# Minibinder variants against a dihydroneopterin aldolase/epimerase domain

The target is a dihydroneopterin aldolase/epimerase domain-containing protein from Caulobacteraceae.

Target sequence: MTESAAGAGGFDWRNAGDHVRVLLSDVVVDVRIGLHPWERHPERPTRLIVNVEMFARWPLPDGSFIDYDRVRDHIASWRGRDHVELLETLVEELIGVCFALPPVEACRVRITKPDIFPEAAGAGVEIFRRRPG

Starting binder sequence: MKVDWVLYAFNEKKLPKVFVELYAPLSEEEIKKTGNRFAKKMGAKKFAYYPLEEPGKIKFFKVV

Backbone model:
Amino acid sequence: MTESAAGAGGFDWRNAGDHVRVLLSDVVVDVRIGLHPWERHPERPTRLIVNVEMFARWPLPDGSFIDYDRVRDHIASWRGRDHVELLETLVEELIGVCFALPPVEACRVRITKPDIFPEAAGAGVEIFRRRPG
Amino acid sequence: MKVDWVLYAFNEKKLPKVFVELYAPLSEEEIKKTGNRFAKKMGAKKFAYYPLEEPGKIKFFKVV
Repeated sequence: MTESAAGAGGFDWRNAGDHVRVLLSDVVVDVRIGLHPWERHPERPTRLIVNVEMFARWPLPDGSFIDYDRVRDHIASWRGRDHVELLETLVEELIGVCFALPPVEACRVRITKPDIFPEAAGAGVEIFRRRPG
Repeated sequence: MKVDWVLYAFNEKKLPKVFVELYAPLSEEEIKKTGNRFAKKMGAKKFAYYPLEEPGKIKFFKVV
């Protein structure tokens, strides 16, 4: 049995046959988000660190390409939007964007607030999702 | 010879935050062609690749 190197909740695509992993790493965006009263100051958006992984079989069908710019642009579009209460809302939005790219069979989305608590490196949400179906 | 690869695309001023790990054996000719196409789609000026297991063998190219 081959042990996974992807961590406790991870999926080890190394054993899934030929595949590609596309990574958007540590994308910074400031967003109006959170439930705490101090998070509701519109002039003081919360810093988020976003990590997205998309997995697909290789070769991609019909010479297609994972257009990761759609994911990147969606993250950038969060600037200046109306207040969001939960990180899970943003995570689910990104999962939807990933699966709008037809070759993507699974994705992992992680969003953290690196500055939320002085005693912590951050707090956040990470969801791994296989394409429904 | 076909191996797994890591590919980066970037402009001279900043390293990219997006990279691709290919777990499919490709020849160097194949990864170079793939890297140029990938970098073009990003609007990047340069790309680099190295074999997954040999990061010291990184090679850099201008997008054509």

All structures and outcomes here are predicted rather than measured, and real binding may differ.

1. The starting binder is the first reference. This variant puts isoleucine in place of Phe19 and tyrosine in place of Leu22 on its second strand, and arginine in place of loop residue Pro25. The reference has no reliable placement on the target, so the old contacts are unknown. The variant is predicted to grip more loosely. It is also unplaced, leaving the cause unclear.

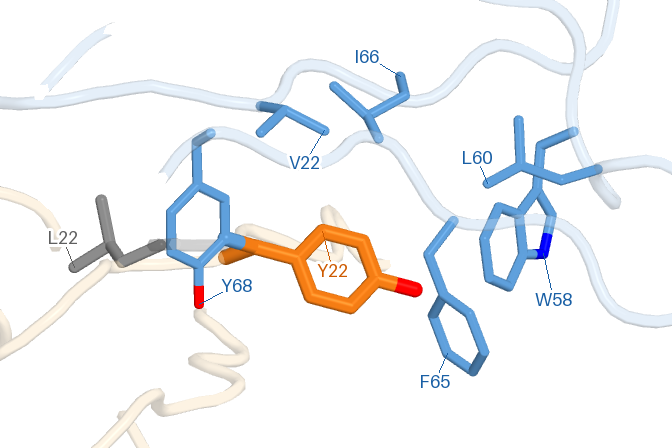
Tyrosine (orange) in place of Leu22 (gray), with the old binder overlaid on the new pose and target residues including Val22, Trp58 and Phe65 in blue. Each close-up shows one of several predicted models, with close polar atoms joined by dashes; only those that persist from model to model count as bonds in the text.

2. The binder takes tryptophan in place of Lys17 and leucine in place of Val18 in a loop, and arginine in place of helix residue Met42, all without known contacts. Predicted binding goes down, and no dependable complex emerges to explain why.

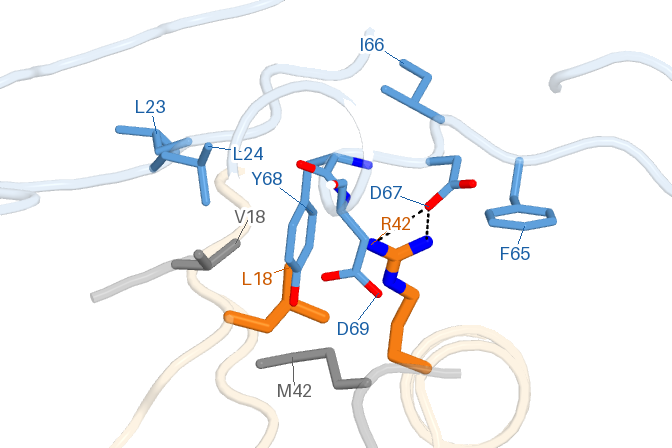
Arginine in place of Met42 and leucine in place of Val18, near target Leu24, Phe65 and Tyr68.

3. The binder's second strand, its contacts still unknown, gets leucine in place of Glu21 and aspartate in place of Leu22. Modelled binding is worse than that of the reference. The placement remains too uncertain to suggest a reason.

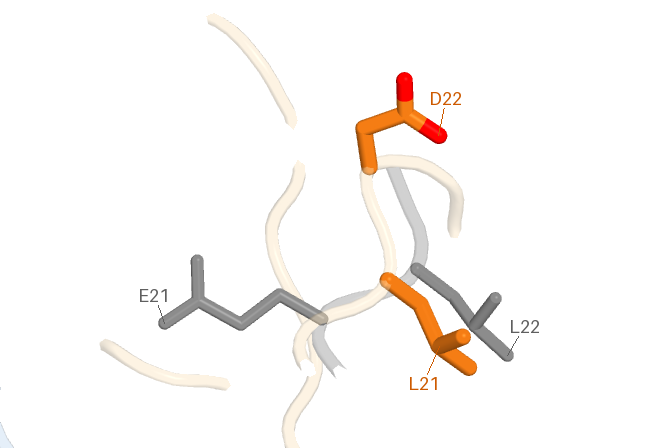
Leucine in place of Glu21 and aspartate in place of Leu22, with the old binder overlaid on the new pose.

4. Glutamate in place of Lys13 reverses the charge of a binder loop residue with no known partner. Predicted engagement intensifies greatly, and this variant becomes the reference. The binder now docks in a definite position, yet Glu13 makes no lasting contact with the target, so its contacts do not explain the gain.

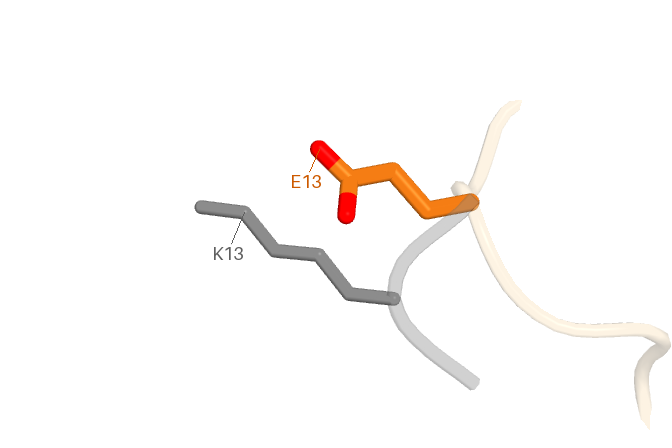
Glutamate in place of Lys13, with no target residue near enough to draw.

5. The binder takes tyrosine in place of Glu21 and asparagine in place of Tyr23. Glu21 forms a backbone hydrogen bond and a salt bridge with target Arg21 and touches target Leu23, while Tyr23 lies against target His19 and pairs with its backbone. Against the reference, predicted binding is far worse. Docking becomes uncertain, perhaps because this strand pairing needs the charge pair, the ring at position 23, or both.

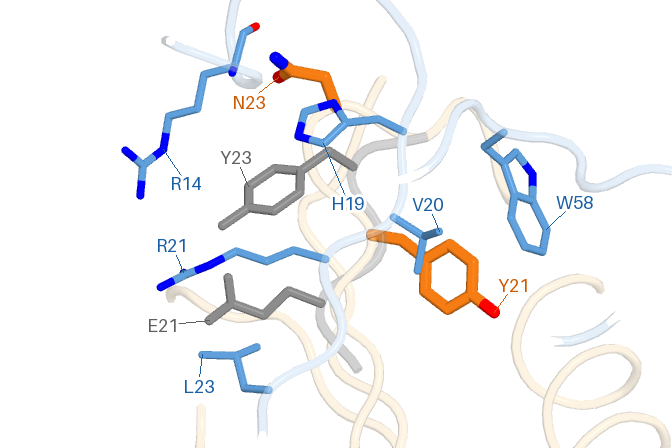
Tyrosine in place of Glu21 and asparagine in place of Tyr23, overlaid on the reference pose beside target His19, Arg21 and Leu23.

6. This variant has isoleucine in place of Phe19, leucine in place of Ala24 and methionine in place of Phe38. Phe19 pairs with the backbone of target Leu23, loop residue Ala24 nestles against target Asp18 and Trp58, and helix residue Phe38 meets target Tyr68. The prediction is that binding is sharply down, with no settled arrangement. Leucine may crowd the space that alanine fits, though no replacement is tested alone.

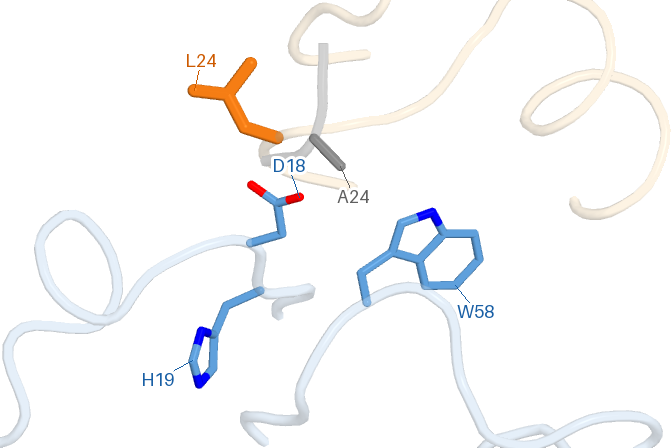
Leucine in place of Ala24, beside target Asp18, His19 and Trp58.

7. The binder's helix gets leucine in place of both Phe38, which touches target Tyr68, and Met42, which rests against target Phe65, Tyr68 and Asp69. The binder is expected to grip far more loosely than the reference does. It loses its defined position, possibly because branched leucines fit this aromatic patch less well than a flat ring and a flexible methionine.

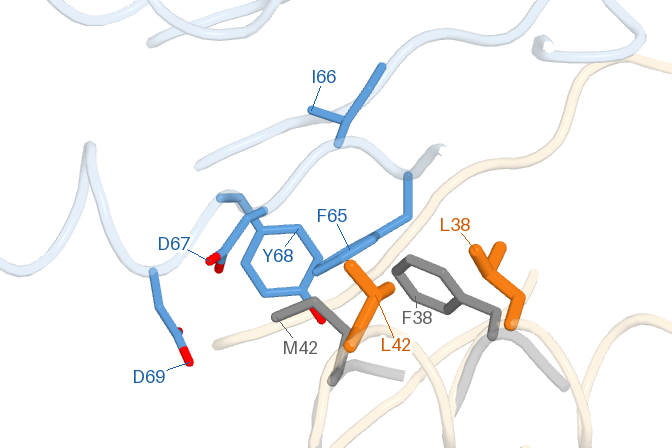
Leucine in place of Met42 and Phe38, overlaid on the reference pose near target Phe65, Tyr68 and Asp69.

8. Lysine goes in place of Phe19, the binder strand residue that leans on target Leu23 and hydrogen bonds to its backbone. Predicted binding goes up, making this variant the reference. Lys19 keeps both interactions, and binder Val18 now reaches target Arg72. Lysine's hydrocarbon stem may supply enough packing while its charged tip suits the surrounding water.

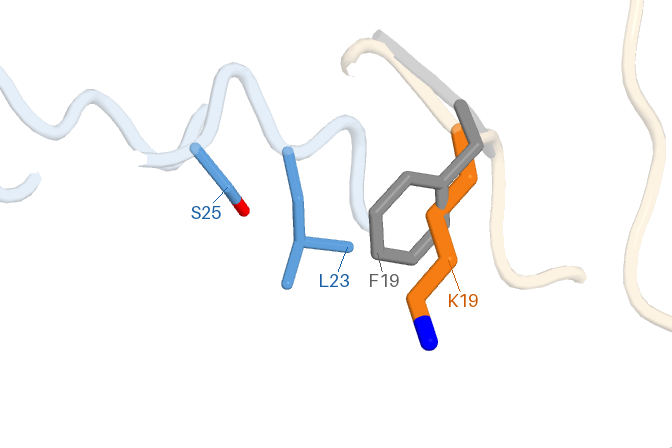
Lysine in place of Phe19, beside target Leu23 and Ser25.

9. The binder takes phenylalanine in place of Lys19, threonine in place of Leu22 and asparagine in place of Ala24. Lys19 pairs with target Leu23, Leu22 touches target Val20 and Trp58, and Ala24 touches target Asp18 and Trp58. Computed binding is far worse than that of the reference, and the placement is unreliable. Phe19 allows docking in variant 4, so the polar replacements near target Trp58 are the likelier disruption.

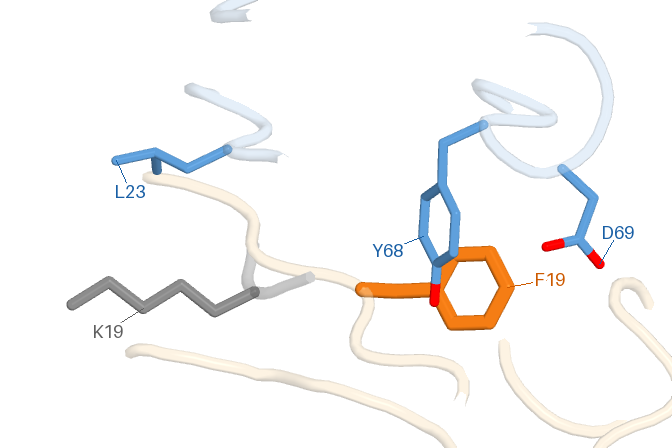
Phenylalanine in place of Lys19, overlaid on the reference pose with target Leu23, Tyr68 and Asp69.

10. This variant has leucine in place of Val18, aspartate in place of Glu21 and asparagine in place of Tyr23. Val18 sits among target Leu24, Tyr68 and Arg72, while Glu21 and Tyr23 pair with target Arg21 and His19. Predicted engagement fades steeply, leaving no clear binding position. The replacement at Tyr23, shared with variant 5, is one suspect, and aspartate's shorter reach is another.

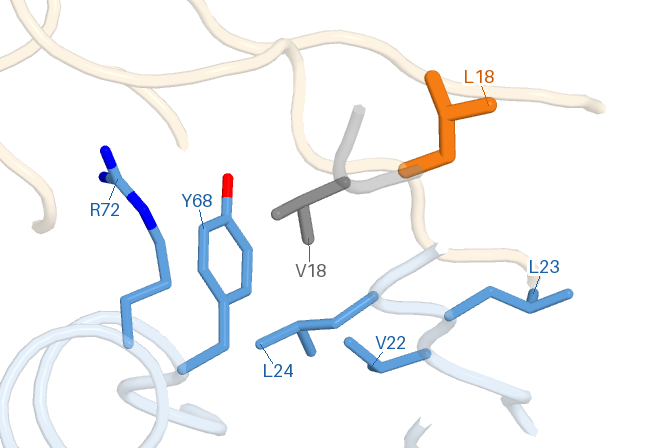
Leucine in place of Val18, overlaid on the reference pose among target Leu24, Tyr68 and Arg72.

11. The binder gets isoleucine in place of Val18, leucine in place of Lys19 and arginine in place of Glu21. Val18 touches target Leu24, Tyr68 and Arg72, Lys19 pairs with target Leu23, and Glu21 bridges to target Arg21. Compared with the reference, modelled binding is far worse. No trustworthy complex forms, plausibly because the new arginine repels target Arg21, although the other replacements may contribute.

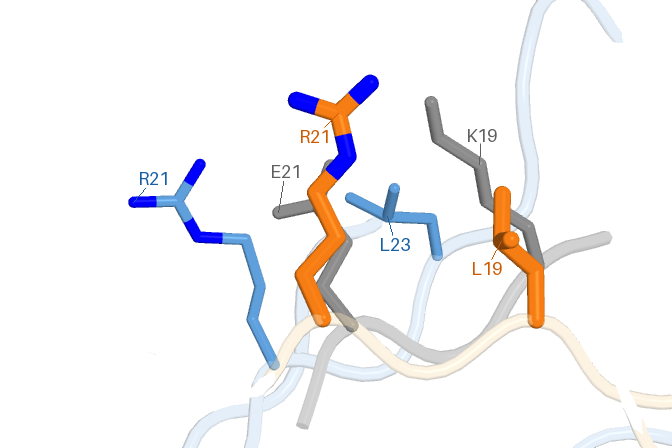
Arginine in place of Glu21 and leucine in place of Lys19, beside target Arg21 and Leu23.

12. Leucine goes in place of Ala9, a binder loop residue that only grazes target Tyr68. The computed call is that binding is sharply down. Leu9 presses against Tyr68, while binder Phe38 leaves that ring for target Trp58. Binder Lys17 loses a hydrogen bond to the backbone of target Asp26, and binder Val18 loses target Arg72. The new hydrophobic contact seems to come at the cost of shifting the surrounding interface.

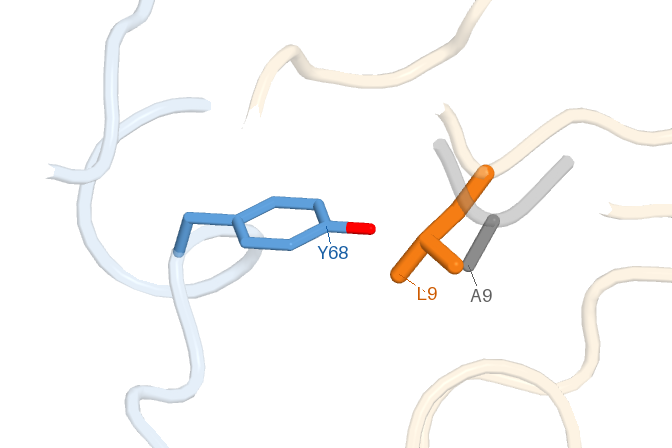
Leucine in place of Ala9, beside target Tyr68.

13. Glutamine goes in place of Tyr23, the binder strand residue that rests on target His19 and pairs with its backbone. The binder is predicted to grip far more loosely than the reference does, and its position becomes uncertain. Glutamine could make the same backbone hydrogen bond, so this lone replacement suggests that the tyrosine side chain itself matters.

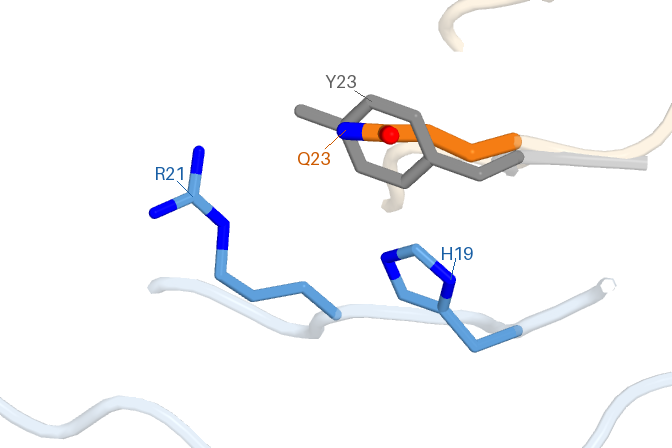
Glutamine in place of Tyr23, beside target His19 and Arg21.

14. The binder takes glutamate in place of Tyr23, histidine in place of Lys41 and lysine in place of Met42. Tyr23 lies on target His19, both helix residues touch target Phe65, and Met42 also meets target Asp67, Tyr68 and Asp69. Predicted binding goes far down, without a convincing docked structure. Losing tyrosine may be enough, given variant 13, so the effect of the helix replacements is unknown.

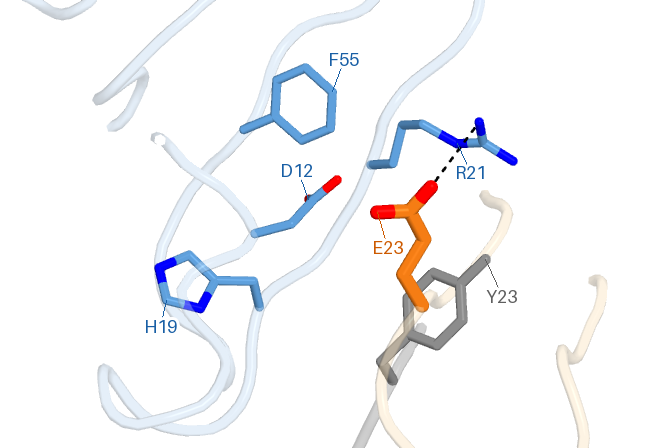
Glutamate in place of Tyr23, near target His19, Arg21 and Phe55.

15. This variant has isoleucine in place of Leu22, which touches target Val20 and Trp58, and lysine in place of Ala44, a loop residue with no consistent partner. Predicted binding is better than that of the reference, which this variant now replaces. Ile22 retains only the Trp58 contact, and Lys44 forms a salt bridge with target Asp69 despite lying near the positive target Arg72. Binder Glu12 also bridges to that arginine, and binder Val20 reaches target Tyr68. The new charge pairs may account for the gain, but neither replacement is isolated.

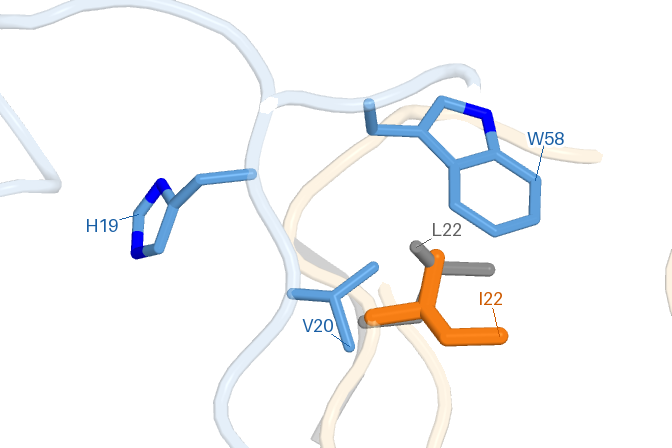
Isoleucine in place of Leu22, beside target His19, Val20 and Trp58.

16. The binder gets glutamate in place of Ala9, lysine in place of Glu13 and glutamine in place of Val20. In this reference, Ala9's backbone hydrogen bonds to target Tyr68, Glu13 has no stable partner, and strand residue Val20 touches target Val22 and Tyr68. Modelled engagement intensifies, and all the replacements are kept. Glu9 hydrogen bonds to Tyr68, Gln20 preserves valine's contacts, and Lys13 has no regular contact. Binder Ile22 regains target Val20, and binder Arg37 bonds to the backbone of target Ser64. Meanwhile binder Glu12 and Met42 let go of target Arg72 and Asp69, respectively. The gains presumably outweigh these losses, though the credit cannot be divided.

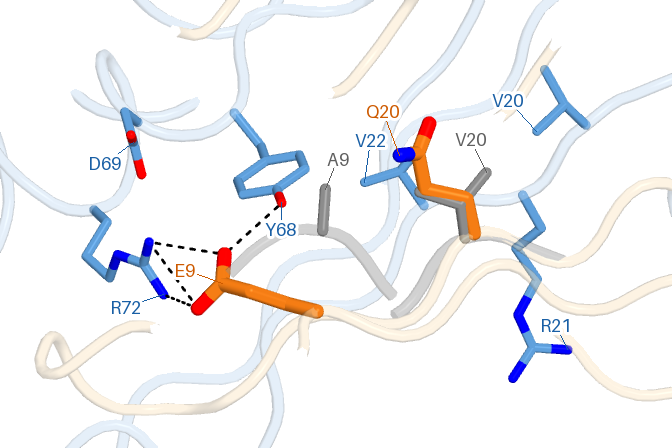
Glutamine in place of binder Val20 and glutamate in place of Ala9, near target Val22, Tyr68 and Arg72.

Variant 16 is the best overall and is predicted to bind far better than the starting binder. It differs from the start at Glu9, Lys19, Gln20, Ile22 and Lys44.

Final binder sequence: MKVDWVLYEFNEKKLPKVKQEIYAPLSEEEIKKTGNRFAKKMGKKKFAYYPLEEPGKIKFFKVV

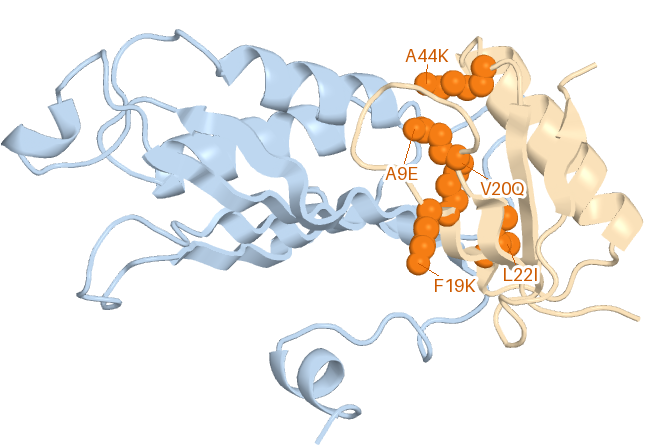
The whole final complex, with the target pale blue, the binder pale orange and side chains that differ from the start as orange spheres.

The predictions favor a binder strand whose positions 19, 21 and 23 pair with the backbone of target Leu23, Arg21 and His19. The clearest preferences are lysine over phenylalanine at 19 and tyrosine over glutamine at 23. Combined replacements also point to glutamate at 21, facing target Arg21, and to an aliphatic residue at 22 and a small one at 24, both against target Trp58.

Around target Phe65 and Tyr68, the favored binders keep Val18, Phe38 and Met42 for nonpolar packing. They accommodate polar Glu9 and Gln20 beside target Tyr68 and offer Lys44 to target Asp69. The predictions argue against leucine at binder position 9 and against giving up Tyr23. Less certainly, they discourage positive charge at 21 or 42, polar residues at 22, larger residues at 24, and leucines at both 38 and 42.